# Antibody Fv variants against the molybdopterin synthase sulfur carrier subunit

The target was the molybdopterin synthase sulfur carrier subunit from Gammaproteobacteria, a small protein that supplies sulfur for molybdenum cofactor biosynthesis.

Target sequence: MTPKNYFKILFFGRLRDFSKNIKNEIPVSDEIKCVEDVILYLDTLNPYLGKELRKPFTLVSVNKNLVKTDFPIVGGEEVAFLPPVTGG

Starting Fv: VH: QVQLVQSGAEVKKPGASVKVSCKASGYTFTNYAMHWVRQAPGQGLEWMGYIYPQPAFTSYHQNFKDRVTMTRDTSISTAYMELSRLRSDDTAVYYCARLASYGESESGRGIWGQGTTVTVSS VL: DIVMSQSPSSLSASVGDRVTITCKSSQSLFSYWRGENELAWYQQKPGKSPKLLIYWADELQSGVPDRFSGSGSGTDFTLTISSLQPEDFATYYCQQYDRHYTFGQGTKLEIK

Computed backbone of the complex, before any changes:
Amino acid sequence: MTPKNYFKILFFGRLRDFSKNIKNEIPVSDEIKCVEDVILYLDTLNPYLGKELRKPFTLVSVNKNLVKTDFPIVGGEEVAFLPPVTGG
Amino acid sequence: QVQLVQSGAEVKKPGASVKVSCKASGYTFTNYAMHWVRQAPGQGLEWMGYIYPQPAFTSYHQNFKDRVTMTRDTSISTAYMELSRLRSDDTAVYYCARLASYGESESGRGIWGQGTTVTVSS
Amino acid sequence: DIVMSQSPSSLSASVGDRVTITCKSSQSLFSYWRGENELAWYQQKPGKSPKLLIYWADELQSGVPDRFSGSGSGTDFTLTISSLQPEDFATYYCQQYDRHYTFGQGTKLEIK
């Protein structure tokens, strides 16, 4: 068993419409060192998803903590992408 | 303007610990990693590790992993480096810095504190 | 750890000379996703904090004179000073920023 060989990836709200063909895990590699690398990887799989993830006000969390896209990840983390929430 | 201001010089005996502080201003402290680098007299730069302030995440060089602890207080935008079980070859200037890094912003990249001299002697 | 080796360890030069300093990493510093090399150069004068000169191997930091340039890719990198000025006599360090942030041992540039 290799529990730190993958990152879990979650999409919330309308981002789920762009992630139908995306596995909820991506493999750890030396090329994925921070959240931005995850976005770049996802962009190669679905450029429409990658474009949505780069829009202003898209939020990202690592293990349920909101972070900037330069936040480091090492393996086993849950990375979640959220559209902005509006109150009205 | 981004600025890093470190605590003053320390004189320690072998076996003691030292805790150096680094107060950040001019940027959002929680958005960027803070690195610690030391330089022994007449020697080169030696990377010790970093702390990403929020959520707290640390990465230490293998040479310091069992003796260094990096912490921060986000309420006062201050990072700390504590080195334990000091020996004479830990005598050095200790810097906090925002290094060149894949995650660094244009405005804060390459900013160093003034350095803190730690002298370890019997 | 990625080992960074600089050459030469020291060198003497005169004002107006062209100087090159090399840095070799034990692993490639090329980032596939970014298309950039994760390497920086710093200058340090005695009693002072280091100053960033170059990042991404060849990008000049704001406020650094354009006589400084960086080149190279993968494992082999070069810092060039095209026409040495009196204020350029210092020690120069390369730094990789892949996962750990190790420095080269330094190259001391002295006035001849």

The site included a largely acidic stretch from D30 to T44, running from a loop into a helix, and a loop region from L66 to V74 that mixed charged and hydrophobic side chains. Residues were numbered sequentially along each chain, not by an antibody scheme. All structures and binding effects described here were computed, not measured.

## Variant 1

The first variant was heavy-chain Y102->R + light-chain W33->L. In CDR-H3, Y102 had rested against target K33 and C34. In CDR-L1, W33 had hydrogen-bonded to the target E31 backbone and touched E31, L40, Y41 and T44.

The model said the pair strengthened the interface, and it became the parent. R102 formed a salt bridge with target D37, though it lay near the like-charged K33. L33 touched only target E31. Light-chain R34 gained contact with target L40 and no longer sat close to K33, while light-chain E38 lost its salt bridge to K33. Pairing with D37 plausibly helped, but neither substitution was tested alone.

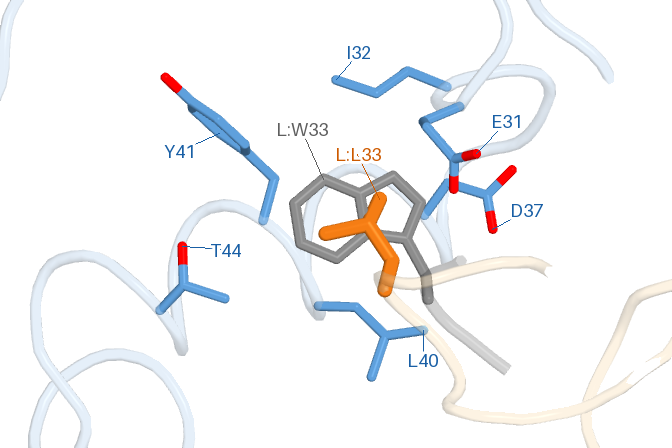
Light-chain W33->L, with the old side chain gray, the new one orange, and target residues including E31, L40, Y41 and T44 blue. Only one of the repeated predictions is pictured each time, with dashes for its possible hydrogen bonds; the discussion ignores those that don't recur across predictions.

## Variant 2

Light-chain S31->H + Y32->N changed neighbors facing target E31, which the serine had hydrogen-bonded and the tyrosine had leaned on.

By prediction, the variant probably bound about equally well, and the parent stayed. H31 hydrogen-bonded to the E31 backbone, N32 bonded to E31 through its own backbone, and light-chain R99 gained a salt bridge with target D30. One set of polar contacts seemed to have replaced another of similar value.

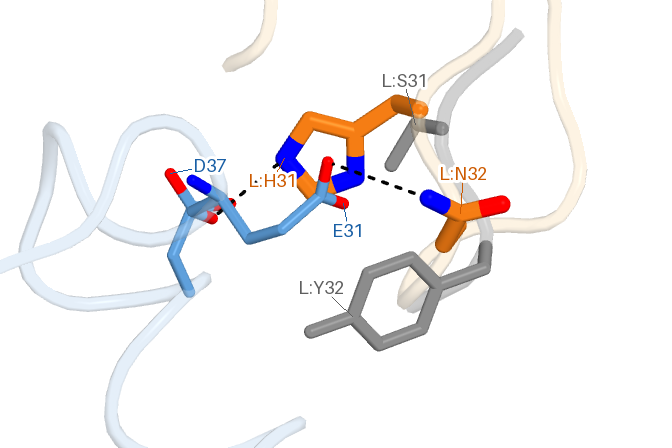
Light-chain S31->H + Y32->N beside target E31 and D37.

## Variant 3

Heavy-chain Y50->W enlarged a CDR-H2 residue that had only grazed target P72.

Predicted affinity decreased sharply, and the variant was dropped. It could not be placed reliably on the target. So slight an original contact did not explain the loss, although the bulkier indole may have disturbed neighboring antibody residues.

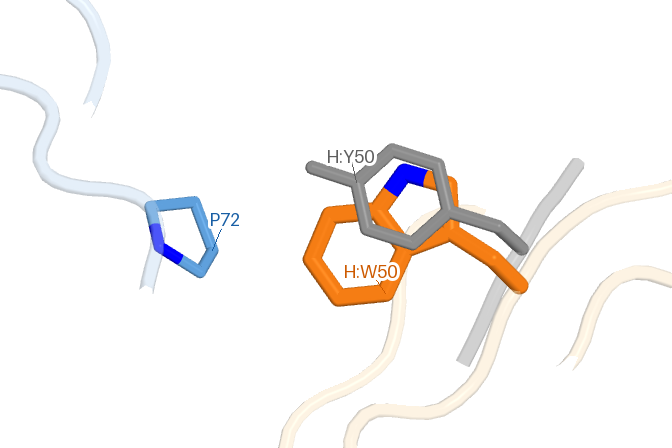
Heavy-chain Y50->W beside target P72.

## Variant 4

Next came heavy-chain Y52->F + light-chain L33->Y. Y52 had hydrogen-bonded to target D70 and lain across D70, F71 and P72, while L33 had touched target E31.

The modelled grip loosened greatly, leaving no dependable pose, and the parent was kept. Removal of the hydroxyl that bonded to D70, added bulk in CDR-L1, or both could have been responsible.

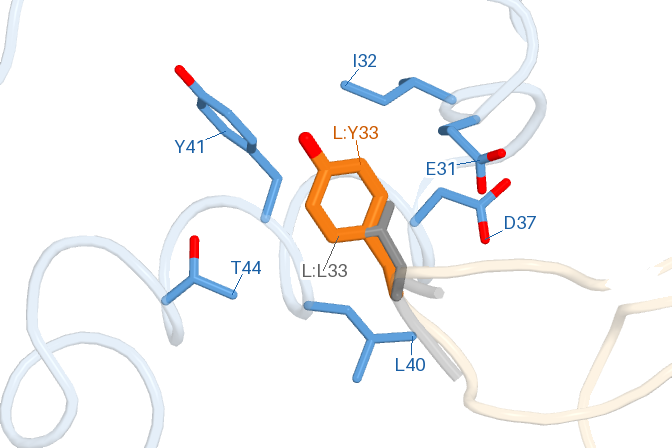
Light-chain L33->Y near target E31, L40, Y41 and T44.

## Variant 5

Light-chain Y32->K replaced a ring that had rested on target E31.

The variant seemed, in the model, to bind about as strongly as the parent and was not adopted. K32 hydrogen-bonded to E31 through its backbone but formed no salt bridge, and light-chain R99 paired with target D30. The ring at this position appeared dispensable.

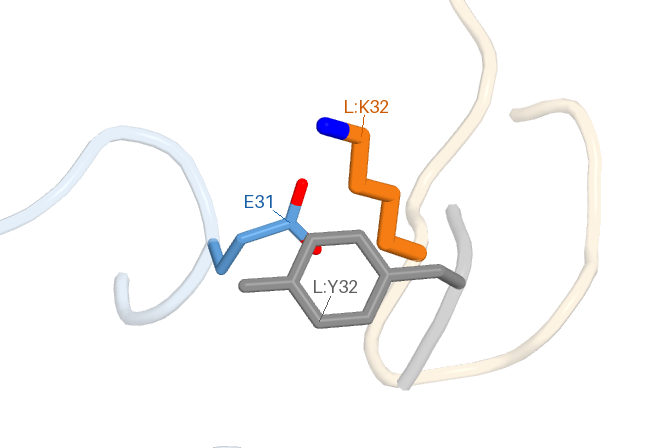
Light-chain Y32->K beside target E31.

## Variant 6

Heavy-chain F57->Y + R102->E involved both parts of the site. F57, in CDR-H2, had covered target F71, P72 and V74. R102 had touched target K33 and paired with D37.

The model said the pair severely weakened the interface, and it was discarded without a trustworthy structure. Glutamate would be expected to repel D37, and a new hydroxyl might have been costly to bury against the hydrophobic patch. The effects could not be separated.

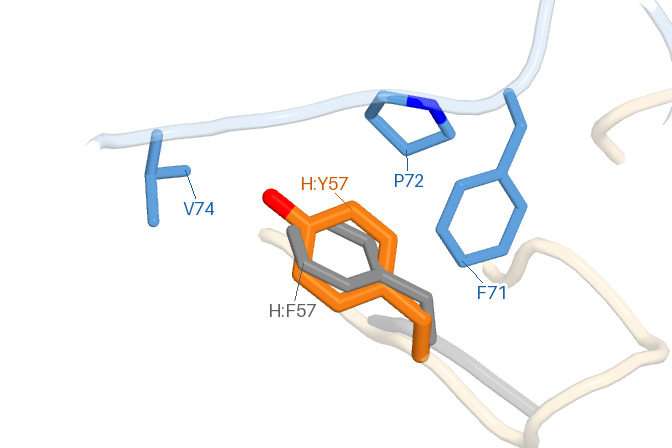
Heavy-chain F57->Y laid onto the parent's pose, with target F71, P72 and V74.

## Variant 7

This variant combined heavy-chain R102->E + G103->P with light-chain Y32->F. R102 had formed the salt bridge to target D37, G103 had brushed target E36 and D70, and Y32 had touched target E31.

The prediction was that it probably bound far worse, so the parent stood. No clear binding arrangement emerged. Charge reversal at heavy-chain 102 was a suspect shared with variant 6, though proline could also have distorted CDR-H3.

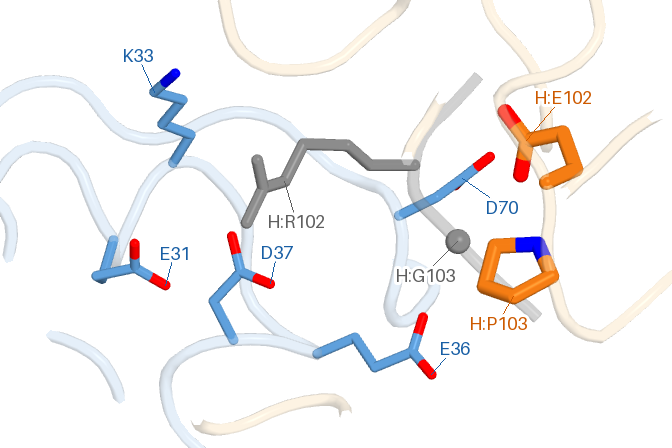
Heavy-chain R102->E + G103->P laid onto the parent's pose, near target K33, E36, D37 and D70.

## Variant 8

Heavy-chain E104->G was joined by light-chain Y32->K + L33->W. E104 had made marginal contact with target E36, and both light-chain residues had touched target E31.

Computed affinity decreased steeply, the pose was unresolved, and the variant was set aside. Since Y32->K alone had been neutral, suspicion fell on a more flexible CDR-H3 or the restored tryptophan. The starting design had accommodated that tryptophan, so any penalty from it probably depended on its surroundings.

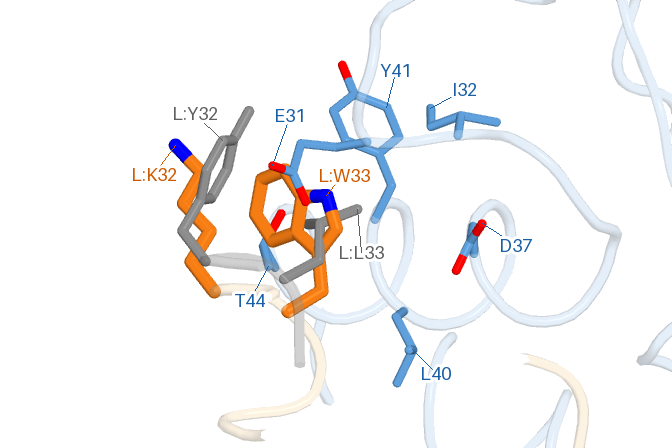
Light-chain Y32->K + L33->W near target E31, L40, Y41 and T44.

## Variant 9

Heavy-chain N31->D + Q54->F + E104->S altered each heavy-chain CDR. N31 had rested on target K68, Q54 had lacked a consistent contact, and E104 had skimmed target E36.

The predicted grip tightened, and this variant became the parent. S104 hydrogen-bonded to E36 through side chain and backbone, D31 stayed against K68, and F54 lightly touched target L66. Replacing a carboxylate near E36 with a hydrogen-bond donor was a plausible benefit, although its share was not isolated.

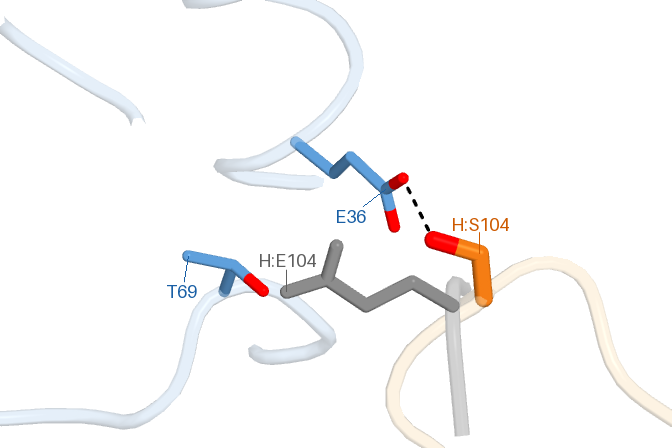
Heavy-chain E104->S beside target E36 and T69.

## Variant 10

Heavy-chain Y52->I + R102->H came with light-chain S31->T. Y52 had lain over target D70, F71 and P72, hydrogen-bonding to D70. R102 had engaged target D37, K33 and the E31 backbone, and S31 had hydrogen-bonded to E31.

In the model, the variant seemed to bind far less strongly than the parent, which was retained. Its placement was too uncertain to assign contacts. Isoleucine lacked the flat ring, and the shorter, mostly neutral histidine was unlikely to preserve the salt bridge, so either could have contributed.

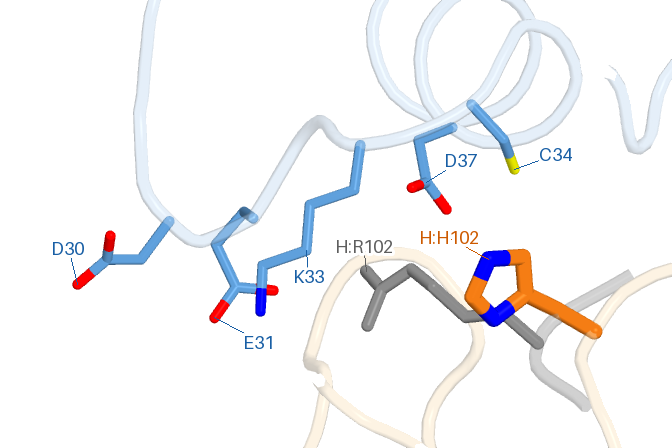
Heavy-chain R102->H laid onto the parent's pose, near target E31, K33 and D37.

## Variant 11

Light-chain D98->Y replaced a CDR-L3 residue that had held target K33 through a salt bridge and a backbone hydrogen bond.

The model said this substitution strengthened the interface, and it was carried forward. Y98 lay against target D30 and E31 and hydrogen-bonded to E31. Heavy-chain R102 gained a hydrogen bond to the D30 backbone and lost its close charge opposition with K33, while light-chain R99 settled against D30. This acidic loop apparently suited a neutral ring with a hydroxyl better than another carboxylate, even at the cost of a salt bridge.

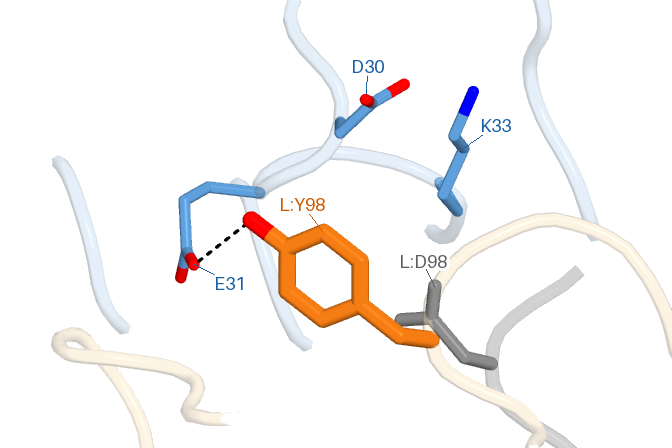
Light-chain D98->Y beside target D30, E31 and K33.

## Variant 12

In heavy-chain S105->K + light-chain Y32->K, lysines replaced a serine that had just reached target D70 and a tyrosine that had touched target E31 and bonded to it through the backbone.

The variant probably bound about equally well, according to the prediction, and was not kept. K105 found no stable partner, K32 preserved the backbone bond, and heavy-chain P55 lost contact with target N65. Positive charge without a salt bridge seemed to add little.

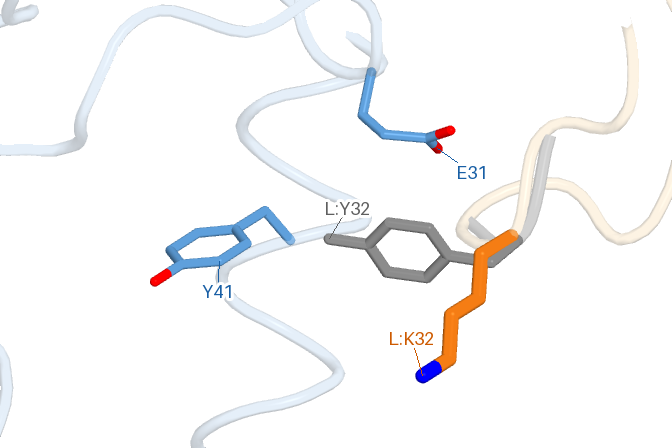
Light-chain Y32->K near target E31 and Y41.

## Variant 13

Heavy-chain Y52->T shortened the side chain that had spanned target D70, F71 and P72.

Predicted affinity decreased greatly, no credible pose was obtained, and the parent remained. This single substitution showed the model's dependence on Y52, most likely because threonine could not cover the same surface.

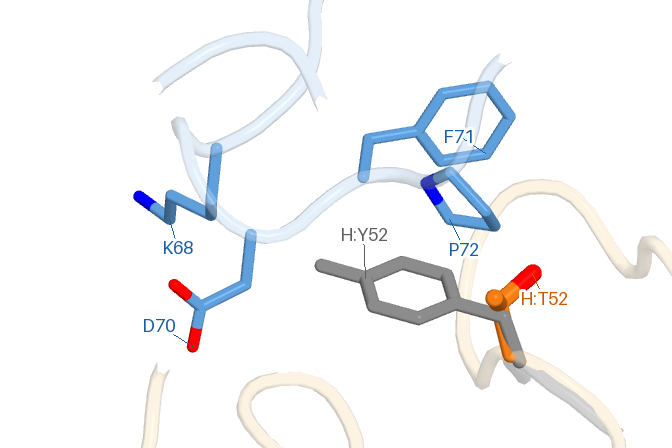
Heavy-chain Y52->T laid onto the parent's pose, with target K68, D70, F71 and P72.

## Variant 14

Heavy-chain G103->S accompanied light-chain Y32->K + L33->F. G103 had faintly contacted target E36 and D70. Both light-chain residues had touched target E31 and bonded to it through their backbones, and L33 had also reached L40 and Y41.

The computed grip loosened, and the variant was dropped. S103 hydrogen-bonded to D70, and K32 kept the contacts with E31. F33 gained target I32 but lost L40 and the backbone bond. Heavy-chain R102 lost its bond to the E31 backbone, while light-chain R34 and Y98 no longer nestled against E36 and E31, respectively. The rigid phenyl ring may have shifted these neighbors, but it was not tested alone.

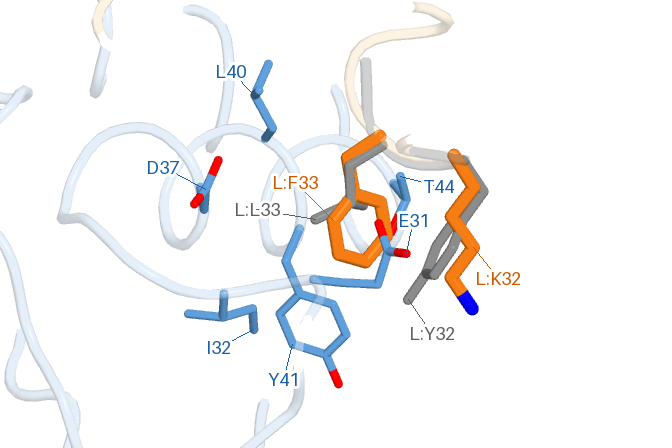
Light-chain Y32->K + L33->F near target E31, I32, L40 and Y41.

## Variant 15

Heavy-chain F57->L + light-chain R34->D followed. F57 had sat on target F71, P72 and V74. R34 had formed salt bridges with target E36 and D37 and touched L40.

The variant seemed to bind much less strongly than the parent in the prediction and was rejected. The model settled on no convincing complex. Aspartate facing the acidic helix was probably repulsive, and leucine may have covered the hydrophobic patch less fully.

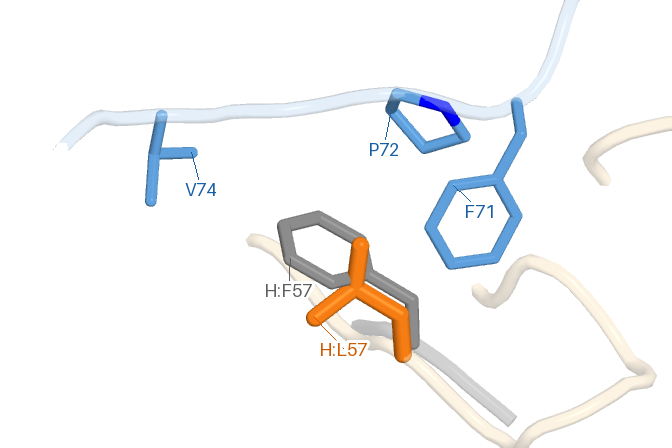
Heavy-chain F57->L beside target F71, P72 and V74.

## Variant 16

Heavy-chain P55->L was combined with light-chain Y32->S + L33->F. P55, in CDR-H2, had touched target N65, V67 and F71. Y32 and L33 had held target E31, with L33 extending to L40 and Y41.

The model said the combination greatly weakened the interface, so the parent was unchanged. L55 lost V67, and heavy-chain F57 lost F71, while heavy-chain F54 picked up both. S32 kept only its backbone bond, F33 again traded L40 for I32, and light-chain R34 fitted less closely against target E36. Removing proline may have reshaped CDR-H2, adding to a possible cost from F33.

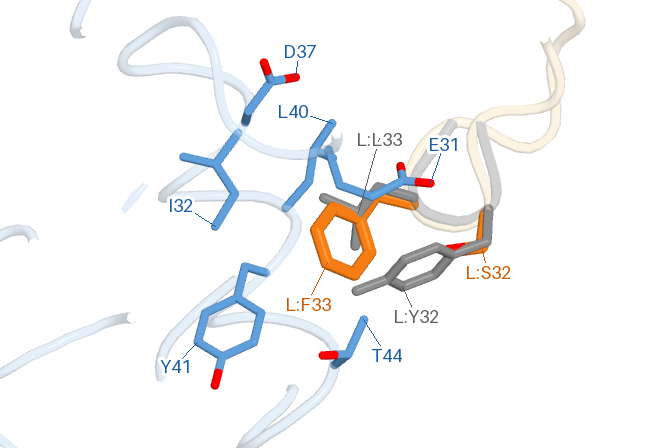
Light-chain Y32->S + L33->F near target E31, I32, L40 and Y41.

## Variant 17

Heavy-chain G103->S + S105->K changed CDR-H3 residues that had made only glancing contacts, G103 with target E36 and D70, and S105 with D70.

By prediction, the variant probably bound better, and it became the parent. K105 formed a salt bridge with D70 despite nearby target K68, while S103 only brushed D70. Heavy-chain D31 turned its contact with K68 into a salt bridge, and heavy-chain P55 lost target N65. Because K105 had found no partner in variant 12, S103 may have helped orient it, though that variant also differed at light-chain 32.

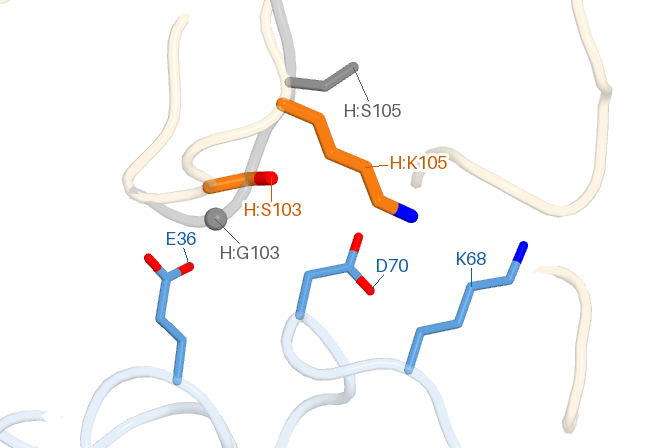
Heavy-chain G103->S + S105->K near target E36, K68 and D70.

## Final design

Variant 17 was the best overall, with far better predicted binding than the start and moderate confidence in its modelled interface. It carried heavy-chain N31->D + Q54->F + Y102->R + G103->S + E104->S + S105->K and light-chain W33->L + D98->Y.

Final Fv: VH: QVQLVQSGAEVKKPGASVKVSCKASGYTFTDYAMHWVRQAPGQGLEWMGYIYPFPAFTSYHQNFKDRVTMTRDTSISTAYMELSRLRSDDTAVYYCARLASRSSKESGRGIWGQGTTVTVSS VL: DIVMSQSPSSLSASVGDRVTITCKSSQSLFSYLRGENELAWYQQKPGKSPKLLIYWADELQSGVPDRFSGSGSGTDFTLTISSLQPEDFATYYCQQYYRHYTFGQGTKLEIK

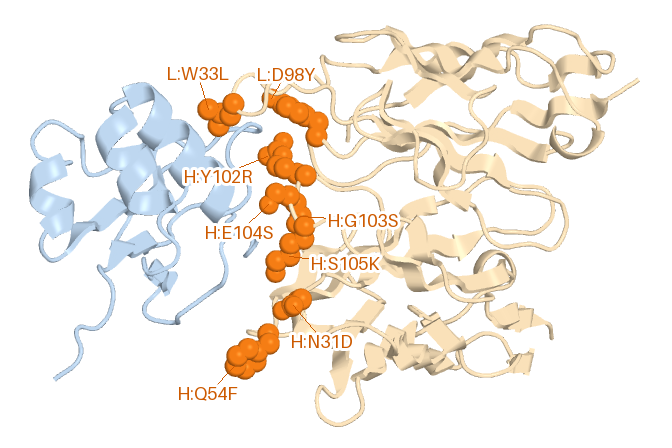
The whole final complex, with the target pale blue, the Fv pale orange, and side chains that differ from the start as orange spheres.

## What the target wanted from a binder

Over target F71, P72 and their neighbors, the predictions favored the original CDR-H2 rings: heavy-chain Y50, Y52, P55 and F57. Single substitutions argued against tryptophan at 50 and threonine at 52. The evidence for P55 and F57 came only from combinations.

Against the acidic surfaces, they favored well-placed positive charges and hydrogen-bond donors. Heavy-chain R102 and light-chain R34 met target D37, heavy-chain S104 met E36, and heavy-chain K105, accompanied by S103, met D70. Tyrosine at light-chain 98, against target D30 and E31, was the only gain traced to a single substitution. An acid fitted at heavy-chain 31, opposite target K68.

Light-chain 32 tolerated lysine or asparagine, probably because its backbone could do the bonding, whereas light-chain 33 fared best as leucine beside target L40 and Y41. On the evidence of combined substitutions, the predictions favored avoiding aromatic bulk at light-chain 33 and acidic side chains at heavy-chain 102 or light-chain 34.